Client: The target is a PqqD family protein from Gammaproteobacteria: MDKTQYFYRTAIFTRKDNQVSLVDIEKPDDTTPMEDWMAIVVSLADGRHTVNELIAYMGSQYRSAPQELEDTLHSVLERLQEGKIVQLSEQAVELPYYLAEPIESLDIEKAKKLIKEDGYIHH

The starting antibody Fv, with heavy (H:) and light (L:) chains each numbered sequentially, is: VH: QVQLVQSGAEVKKPGASVKVSCKASGYTSDLYAINWVRQAPGQGLEWMGEIQIELGSPYYDEKFQGRVTMTRDTSISTAYMELSRLRSDDTAVYYCARSSWERRSSFDYWGQGTTVTVSS VL: DIQMTQSPSFLSASVGDRVTITCRASQSVSNNLAWYQQKPEKAPKRLIYKASTLQSGVPSRFSGSGSGTEFTLTISSLQPEDFATYYCQQSYDDPLTFGQGTKLEIK

The two are predicted to dock like this:
Amino acid sequence: MDKTQYFYRTAIFTRKDNQVSLVDIEKPDDTTPMEDWMAIVVSLADGRHTVNELIAYMGSQYRSAPQELEDTLHSVLERLQEGKIVQLSEQAVELPYYLAEPIESLDIEKAKKLIKEDGYIHH
Amino acid sequence: QVQLVQSGAEVKKPGASVKVSCKASGYTSDLYAINWVRQAPGQGLEWMGEIQIELGSPYYDEKFQGRVTMTRDTSISTAYMELSRLRSDDTAVYYCARSSWERRSSFDYWGQGTTVTVSS
Amino acid sequence: DIQMTQSPSFLSASVGDRVTITCRASQSVSNNLAWYQQKPEKAPKRLIYKASTLQSGVPSRFSGSGSGTEFTLTISSLQPEDFATYYCQQSYDDPLTFGQGTKLEIK
Repeated sequence: MDKTQYFYRTAIFTRKDNQVSLVDIEKPDDTTPMEDWMAIVVSLADGRHTVNELIAYMGSQYRSAPQELEDTLHSVLERLQEGKIVQLSEQAVELPYYLAEPIESLDIEKAKKLIKEDGYIHH
Repeated sequence: QVQLVQSGAEVKKPGASVKVSCKASGYTSDLYAINWVRQAPGQGLEWMGEIQIELGSPYYDEKFQGRVTMTRDTSISTAYMELSRLRSDDTAVYYCARSSWERRSSFDYWGQGTTVTVSS
Repeated sequence: DIQMTQSPSFLSASVGDRVTITCRASQSVSNNLAWYQQKPEKAPKRLIYKASTLQSGVPSRFSGSGSGTEFTLTISSLQPEDFATYYCQQSYDDPLTFGQGTKLEIK
């Protein structure tokens, strides 16, 4: 994995009661909970940070960074890419409005309008 | 709801080892730390170290380095603390306590405590 | 090691009193300071974290203030169930350290 690439969200999410979940804005009660590392990486995937910066940030939260940390994060990113939840880019990415913040922080009417204009498809 | 349940009381002789377990329940993620804190009779609280559960990374207070081992088994949501070469002044209640995985976190949930008595 | 010193070590007060417990750190711990309540033969319970954030489920009569080296736990109107020992704890730097405790007795 090229660690100089930026990682960014490509799926709408909710952050409710410390639970990060994928959500279709048209079916807000039908959520897919995200586990552990996936939830953290999705929360950080603003398109303005590189994989190197993700590794450094996660490592700084440990008193002694685990040897497996980098491989674990690469595996998490690969799974998120397969699910079309996070993607990589050689350049920083400006997220569309409906991906920039969790759904609870959005004007839902504005988000739906922009989703339709952009042709975003919930996967 | 997170709950920490510890193994039962232990009586040990000087020179022996003790291994205390701490089982987490309440359907939590593995992204947290278990801290071990002991309290001698009539005394205050003493931090011994932590183990980061997801990746199994321990960190020990220097006072216990070489005598303490912290491990976990994520398949049964259980952390362990083993203290070796026991002495009478290791007599204490041993608590496990949960913190966020993040640095500089304090402890939001505590186990009920495990009394370890070291006597000749 | 960062030393945490509480005062007073022992306090006797009446139901309804305003009670203040002070915690002093030997060097700055920023806002990385928590307060715990421990009743006899029970595990500690977190009351306050990040110096002033009230733990969910803790009565609003408990409050925390301070930053850096000086911190205060306040009970605005003491209740009978508040009889306990109170500990401060810094989480800024290793090893994590606790104050020596303040035993609060109800008159």

Consultant: All the structures and binding effects discussed here are computed predictions, not measurements.

Client: Tell me if H:S57T compromises binding.

Consultant: Yes, predicted binding is severely compromised. H:Ser57, in CDR-H2, rests against target Pro66, and with threonine there is no reliable binding pose. The extra methyl group may crowd that target loop, though this is only an inference.

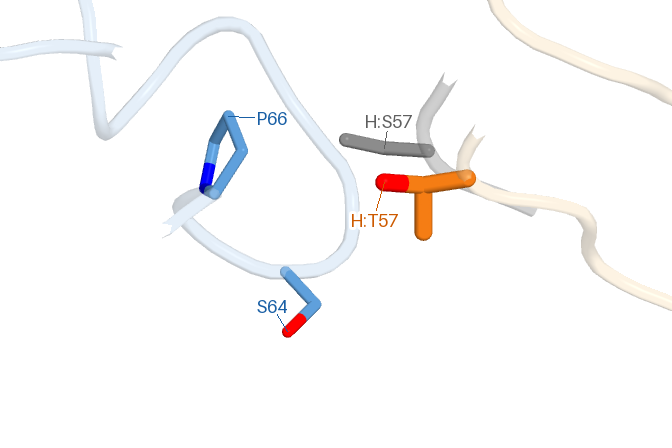
H:S57T near target Ser64 and Pro66, with the old side chain gray, the new one orange and target residues blue. In every panel, a dashed line is a polar contact in that particular model; the text goes by what most predictions agree on, which may be fewer bonds.

Client: Can H:Y59E/L:D94N be regarded as beneficial for engagement of the target?

Consultant: No, it is predicted to be highly detrimental. In the reference, H:Tyr59 of CDR-H2 lies against target Arg63, while L:Asp94 of CDR-L3 forms a salt bridge with it. The mutant has no convincing pose. Losing either the aromatic ring or the light-chain charge could be responsible.

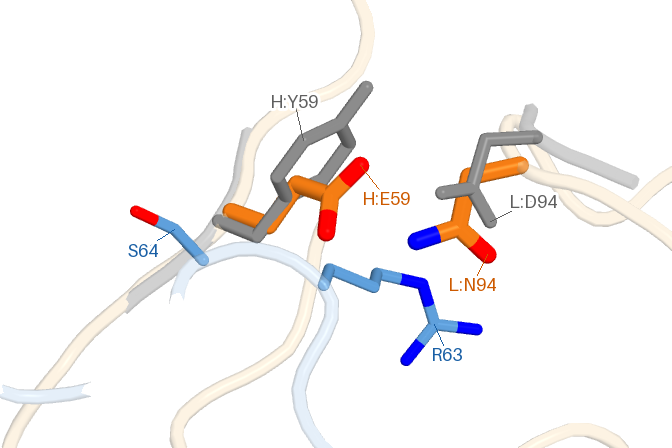
H:Y59E/L:D94N overlaid on the reference pose, beside target Arg63 and Ser64.

Client: Is binding to the target diminished in the H:R103N mutant?

Consultant: Yes, greatly diminished in the prediction. H:Arg103, in CDR-H3, touches target Gln61, and their backbones share a hydrogen bond. Asparagine removes a possible repulsion with target Arg63, yet the mutant cannot be placed with confidence. The long arginine side chain may contribute more than its charge costs.

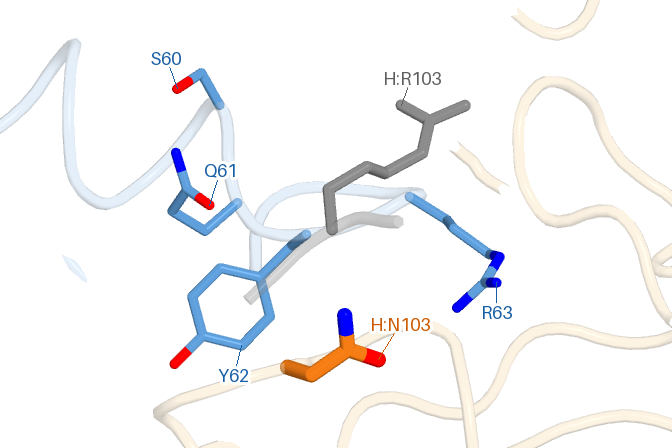
H:R103N overlaid on the reference pose, alongside target Ser60 through Arg63.

Client: What's the verdict on H:E54L/H:R103I?

Consultant: Unfavourable, with much weaker predicted binding. H:Glu54, in CDR-H2, hydrogen-bonds to target Trp37 and sits near target Asp36, while H:Arg103 meets target Gln61. With both made hydrophobic, no dependable complex emerges, and their effects cannot be separated.

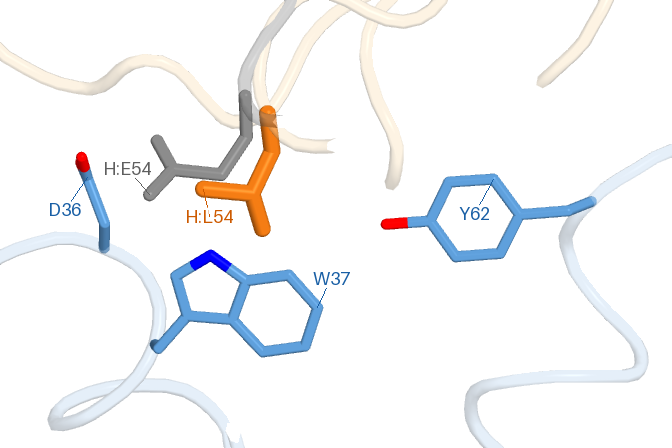
H:E54L overlaid on the reference pose, with target Asp36, Trp37 and Tyr62.

Client: If the H:Q52N mutant were made, would it lose grip on the target?

Consultant: Yes, its grip is expected to loosen sharply. H:Gln52, in CDR-H2, leans on target Tyr62. Asparagine keeps the amide but is a methylene shorter, so it may not reach the ring. The mutant's pose is too uncertain to confirm that.

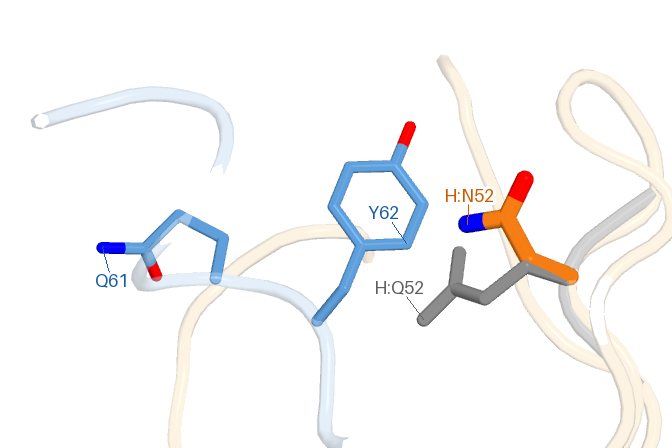
H:Q52N overlaid on the reference pose, next to target Gln61 and Tyr62.

Client: How does H:E54K compare with the reference in affinity for the target?

Consultant: It outperforms the reference in predicted affinity and becomes the new reference. H:Glu54 puts a negative charge beside target Asp36, whereas lysine forms a salt bridge there, stays against target Trp37 and makes a backbone-mediated hydrogen bond with target Tyr62. H:Leu55 also gains contact with target Glu68, and H:Ser57 with Tyr62.

Some hydrogen bonds go: those from H:Ser29 and H:Asp30 to target Asp36, and the one between the backbones of H:Arg103 and target Gln61. Turning repulsion into attraction plausibly outweighs those losses.

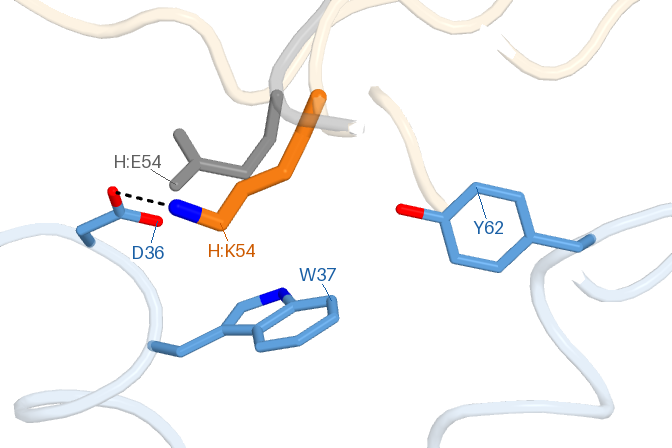
H:E54K with target Asp36, Trp37 and Tyr62.

Client: Tell me if H:K54Q/H:P58N compromises binding.

Consultant: Yes, modelled binding is badly compromised. Neutral glutamine cannot keep the salt bridge from H:Lys54 to target Asp36. H:Pro58 only grazes target Ser64, but its rigid ring may help shape CDR-H2. No trustworthy pose remains, and either substitution could be the cause.

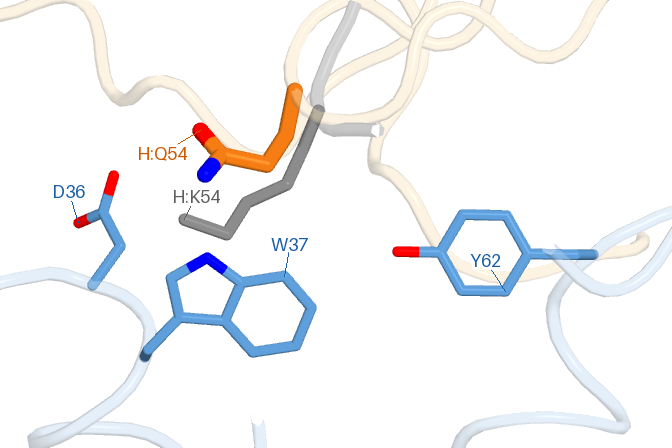
H:K54Q beside target Asp36, Trp37 and Tyr62.

Client: Can H:L55T/H:R103E be regarded as beneficial for engagement of the target?

Consultant: No, it is computed to be very detrimental. H:Leu55, in CDR-H2, nestles among target Trp37, Pro66, Glu68 and Leu69, a largely hydrophobic patch that a small polar threonine would probably fill poorly. H:Glu103 could in principle attract target Arg63, but the pair yields no credible pose in which to see that.

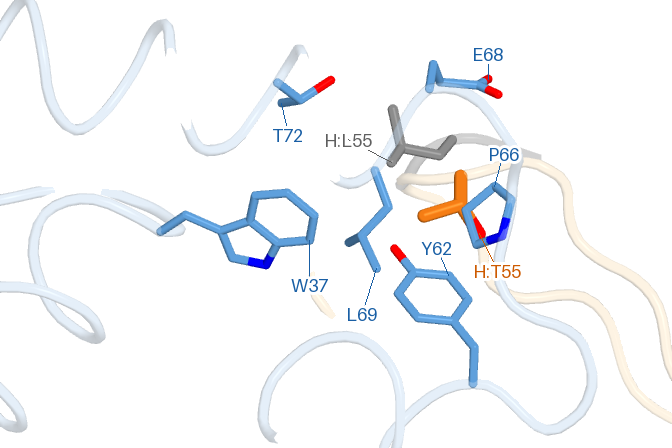
H:L55T overlaid on the reference pose, among target Trp37, Tyr62, Pro66, Glu68, Leu69 and Thr72.

Client: Is binding to the target diminished in the H:R103S mutant?

Consultant: Yes, predicted binding is sharply diminished. In this reference, H:Arg103 lies along target Gln61 and Arg63, with a backbone-mediated hydrogen bond to Gln61. Serine leaves the binding mode unresolved, perhaps because it is too short to cover that stretch.

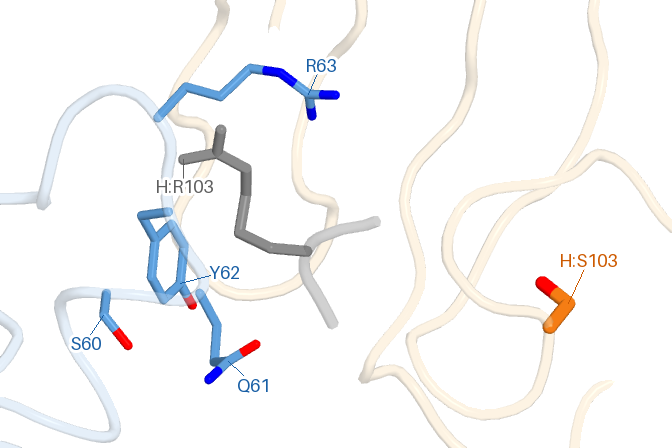
H:R103S overlaid on the reference pose, alongside target Ser60 through Arg63.

Client: What's the verdict on H:K54L?

Consultant: Unfavourable, with far weaker computed binding. Leucine still touches target Asp36 and Trp37, but loses the salt bridge to Asp36 and the hydrogen bond with target Tyr62. H:Ser29 regains its hydrogen bond to Asp36, while H:Ser57 loses its own to the backbone of target Ser64. This suggests that filling the space is not enough, and that the lysine's charge matters in this reference.

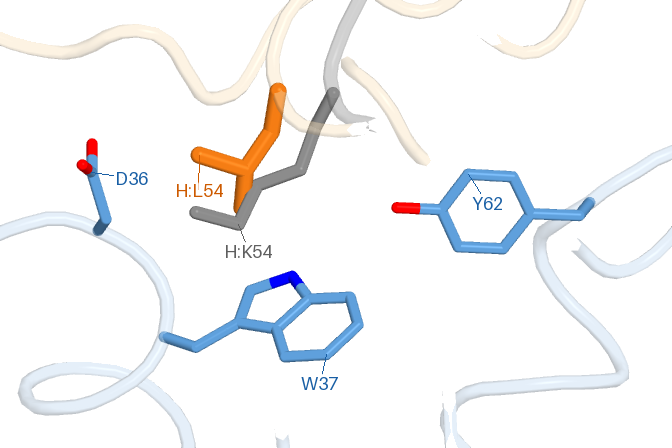
H:K54L with target Asp36, Trp37 and Tyr62.

Client: If the H:Y59T/L:L96R mutant were made, would it lose grip on the target?

Consultant: Yes, its grip is predicted to loosen drastically. Threonine removes the H:Tyr59 ring that flanks target Arg63. L:Leu96, in CDR-L3, only brushes Arg63, and an arginine there would bring a like charge close. Either could disturb the site, but there is no reliable pose to decide between them.

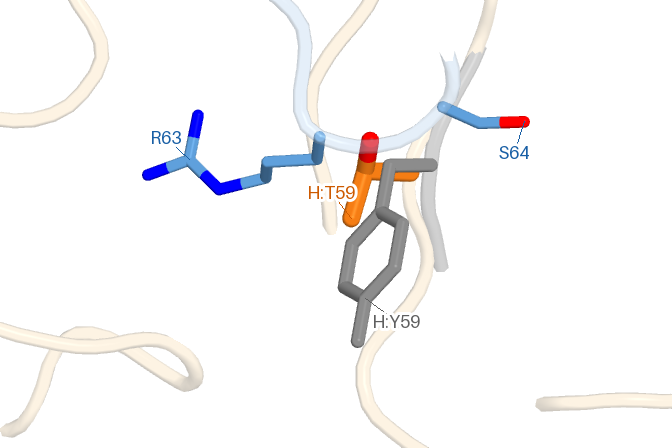
H:Y59T overlaid on the reference pose, beside target Arg63 and Ser64.

Client: I would like to know how H:R103T compares with the reference in affinity.

Consultant: It falls far short of the reference in predicted affinity. H:Arg103 contacts target Gln61 and Arg63, while the threonine mutant has no well-defined placement. Like asparagine and serine, threonine is short and neutral, so reach may be what is missing, although these mutants do not separate length from charge.

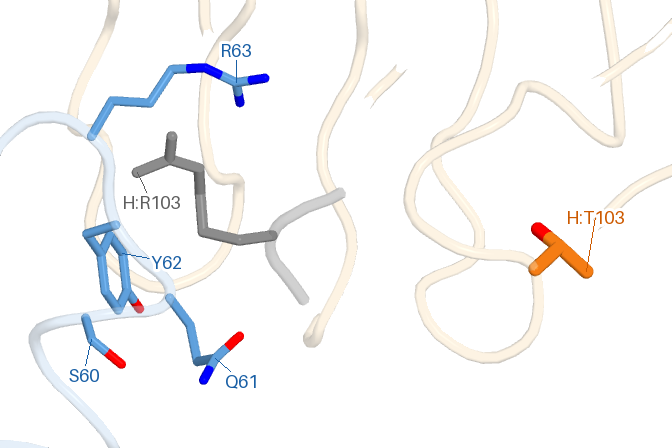
H:R103T overlaid on the reference pose, alongside target Ser60 through Arg63.

Client: Tell me if H:K54L/H:R103T compromises binding.

Consultant: Yes, binding is expected to be heavily compromised. The mutant gives up both the lysine that pairs with target Asp36 and the arginine that meets target Gln61, and its pose is uncertain. Each substitution is damaging alone, and neither rescues the other.

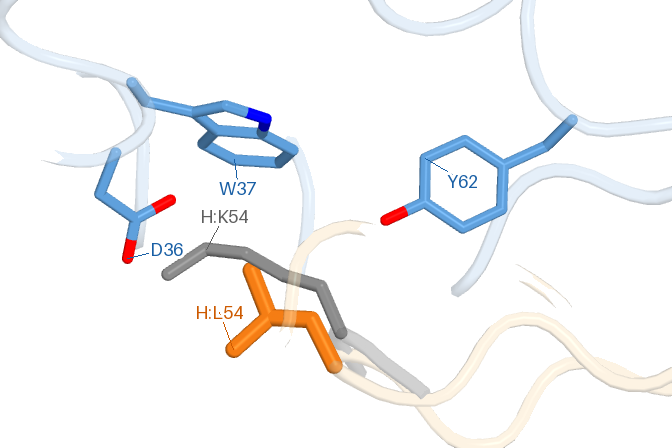
H:K54L overlaid on the reference pose, with target Asp36, Trp37 and Tyr62.

Client: Can H:L55F/H:E102N be regarded as beneficial for engagement of the target?

Consultant: Yes, it is predicted to be beneficial, and both substitutions join H:E54K in the reference. H:Phe55 keeps leucine's contacts with target Trp37, Pro66, Glu68 and Leu69, and extends to Tyr62 and Thr72. In CDR-H3, H:Glu102 hardly reaches target Tyr57 and Gln61, whereas asparagine settles against Gln61 and hydrogen-bonds to it. Fuller hydrophobic packing and the new polar contact could both help, so neither gets sole credit.

Nearby, H:Ser29 regains its contact and hydrogen bond with target Asp36, and H:Asp30 hydrogen-bonds to target Trp37 and is no longer close to Asp36's like charge. H:Lys54 loses its contact and salt bridge with Asp36, so that bridge is not indispensable.

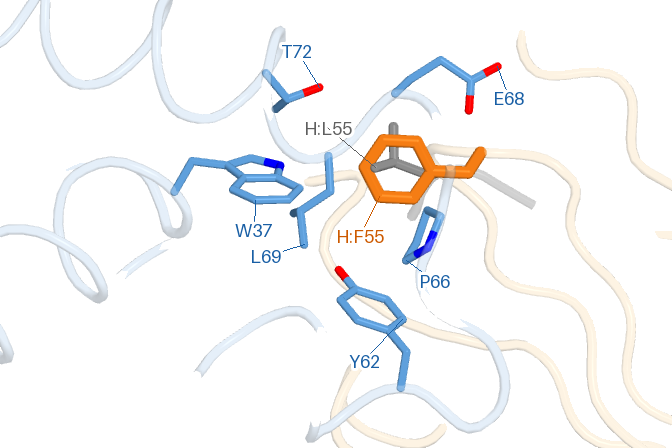
H:L55F among target Trp37, Tyr62, Pro66, Glu68, Leu69 and Thr72.

Client: Is binding to the target diminished in the H:F55D/H:N102D mutant?

Consultant: Yes, modelled binding is greatly diminished. H:Asp55 would put a negative charge into the hydrophobic patch, near target Glu68. H:Asp102 keeps asparagine's shape but lacks its hydrogen-bond donor, which may matter for target Gln61. Both explanations are inferences, since the substitutions come together and give no convincing complex.

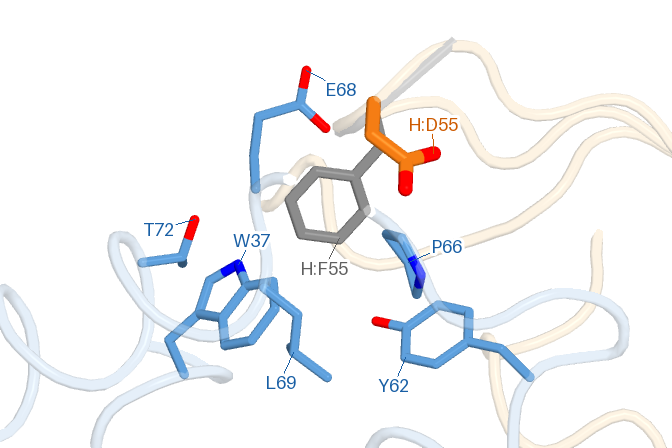
H:F55D overlaid on the reference pose, among target Trp37, Tyr62, Pro66, Glu68, Leu69 and Thr72.

Client: What's the verdict on H:D30Y/H:Q52Y?

Consultant: Unfavourable, with weaker predicted binding. In CDR-H1, H:Tyr30 trades aspartate's hydrogen bond to target Trp37 for backbone-mediated ones with target Asp36 and Tyr62, and touches Asp36, Trp37, Pro66 and Thr72. H:Tyr52 meets target Tyr62 as glutamine does, and H:Ser57 picks up target Ser64.

However, H:Lys54 and H:Phe55 both come off Trp37, and H:Ser29 no longer presses against Asp36. The added bulk may displace useful neighbours, though the contacts do not show which tyrosine is responsible.

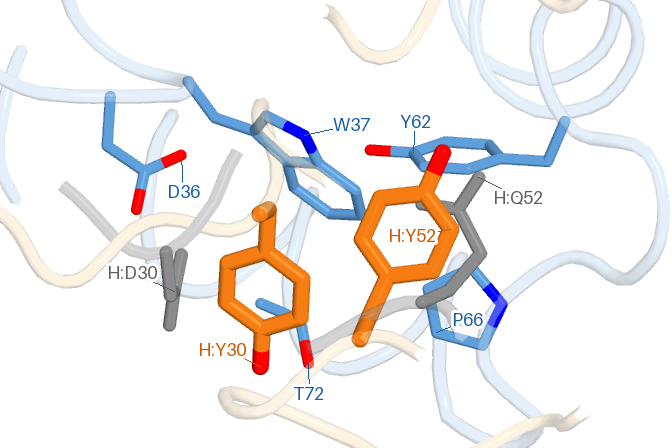
H:D30Y/H:Q52Y with the reference binder overlaid on the new pose, near target Asp36, Trp37, Tyr62, Pro66 and Thr72.

Client: Which design comes out best overall?

Consultant: The one carrying H:E54K/H:L55F/H:E102N. It is predicted to bind far better than the starting design, and its interface is modelled with confidence. Its sequence is: VH: QVQLVQSGAEVKKPGASVKVSCKASGYTSDLYAINWVRQAPGQGLEWMGEIQIKFGSPYYDEKFQGRVTMTRDTSISTAYMELSRLRSDDTAVYYCARSSWNRRSSFDYWGQGTTVTVSS VL: DIQMTQSPSFLSASVGDRVTITCRASQSVSNNLAWYQQKPEKAPKRLIYKASTLQSGVPSRFSGSGSGTEFTLTISSLQPEDFATYYCQQSYDDPLTFGQGTKLEIK

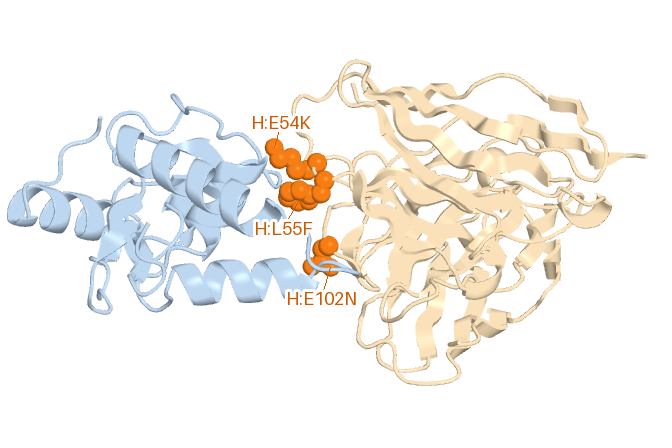
The whole final complex, with the target pale blue, the binder pale orange and the H:E54K/H:L55F/H:E102N side chains as orange spheres.

Client: What does this target want from a binder?

Consultant: The predictions favour large hydrophobic side chains at the core. H:Phe55 covers the target patch around Trp37, Tyr62, Pro66 and Leu69. H:Trp101 lies against target Ile40, Met58, Gln61 and Tyr62, and H:Leu31 against target Asp36, Trp37 and Ile40, though no mutant tests those positions.

Around that core, they favour matched polar groups. Target Arg63 pairs with the acids H:Glu50 and L:Asp94 and is flanked by the rings of H:Tyr59 and H:Trp47. Target Gln61 takes hydrogen bonds from H:Asn102 and the backbone of H:Arg103, while target Asp36 and Trp37 take them from H:Ser29 and H:Asp30 respectively. Beside these, H:Lys54 is preferred over glutamate or leucine, even though it ends up touching only Trp37.

The predictions argue against shortening H:Arg103 or H:Gln52, or branching H:Ser57. Less directly, from combined substitutions, they also argue against small polar or acidic replacements for H:Phe55, disturbing the acidic and aromatic surroundings of target Arg63, and putting bulky rings in place of both H:Asp30 and H:Gln52.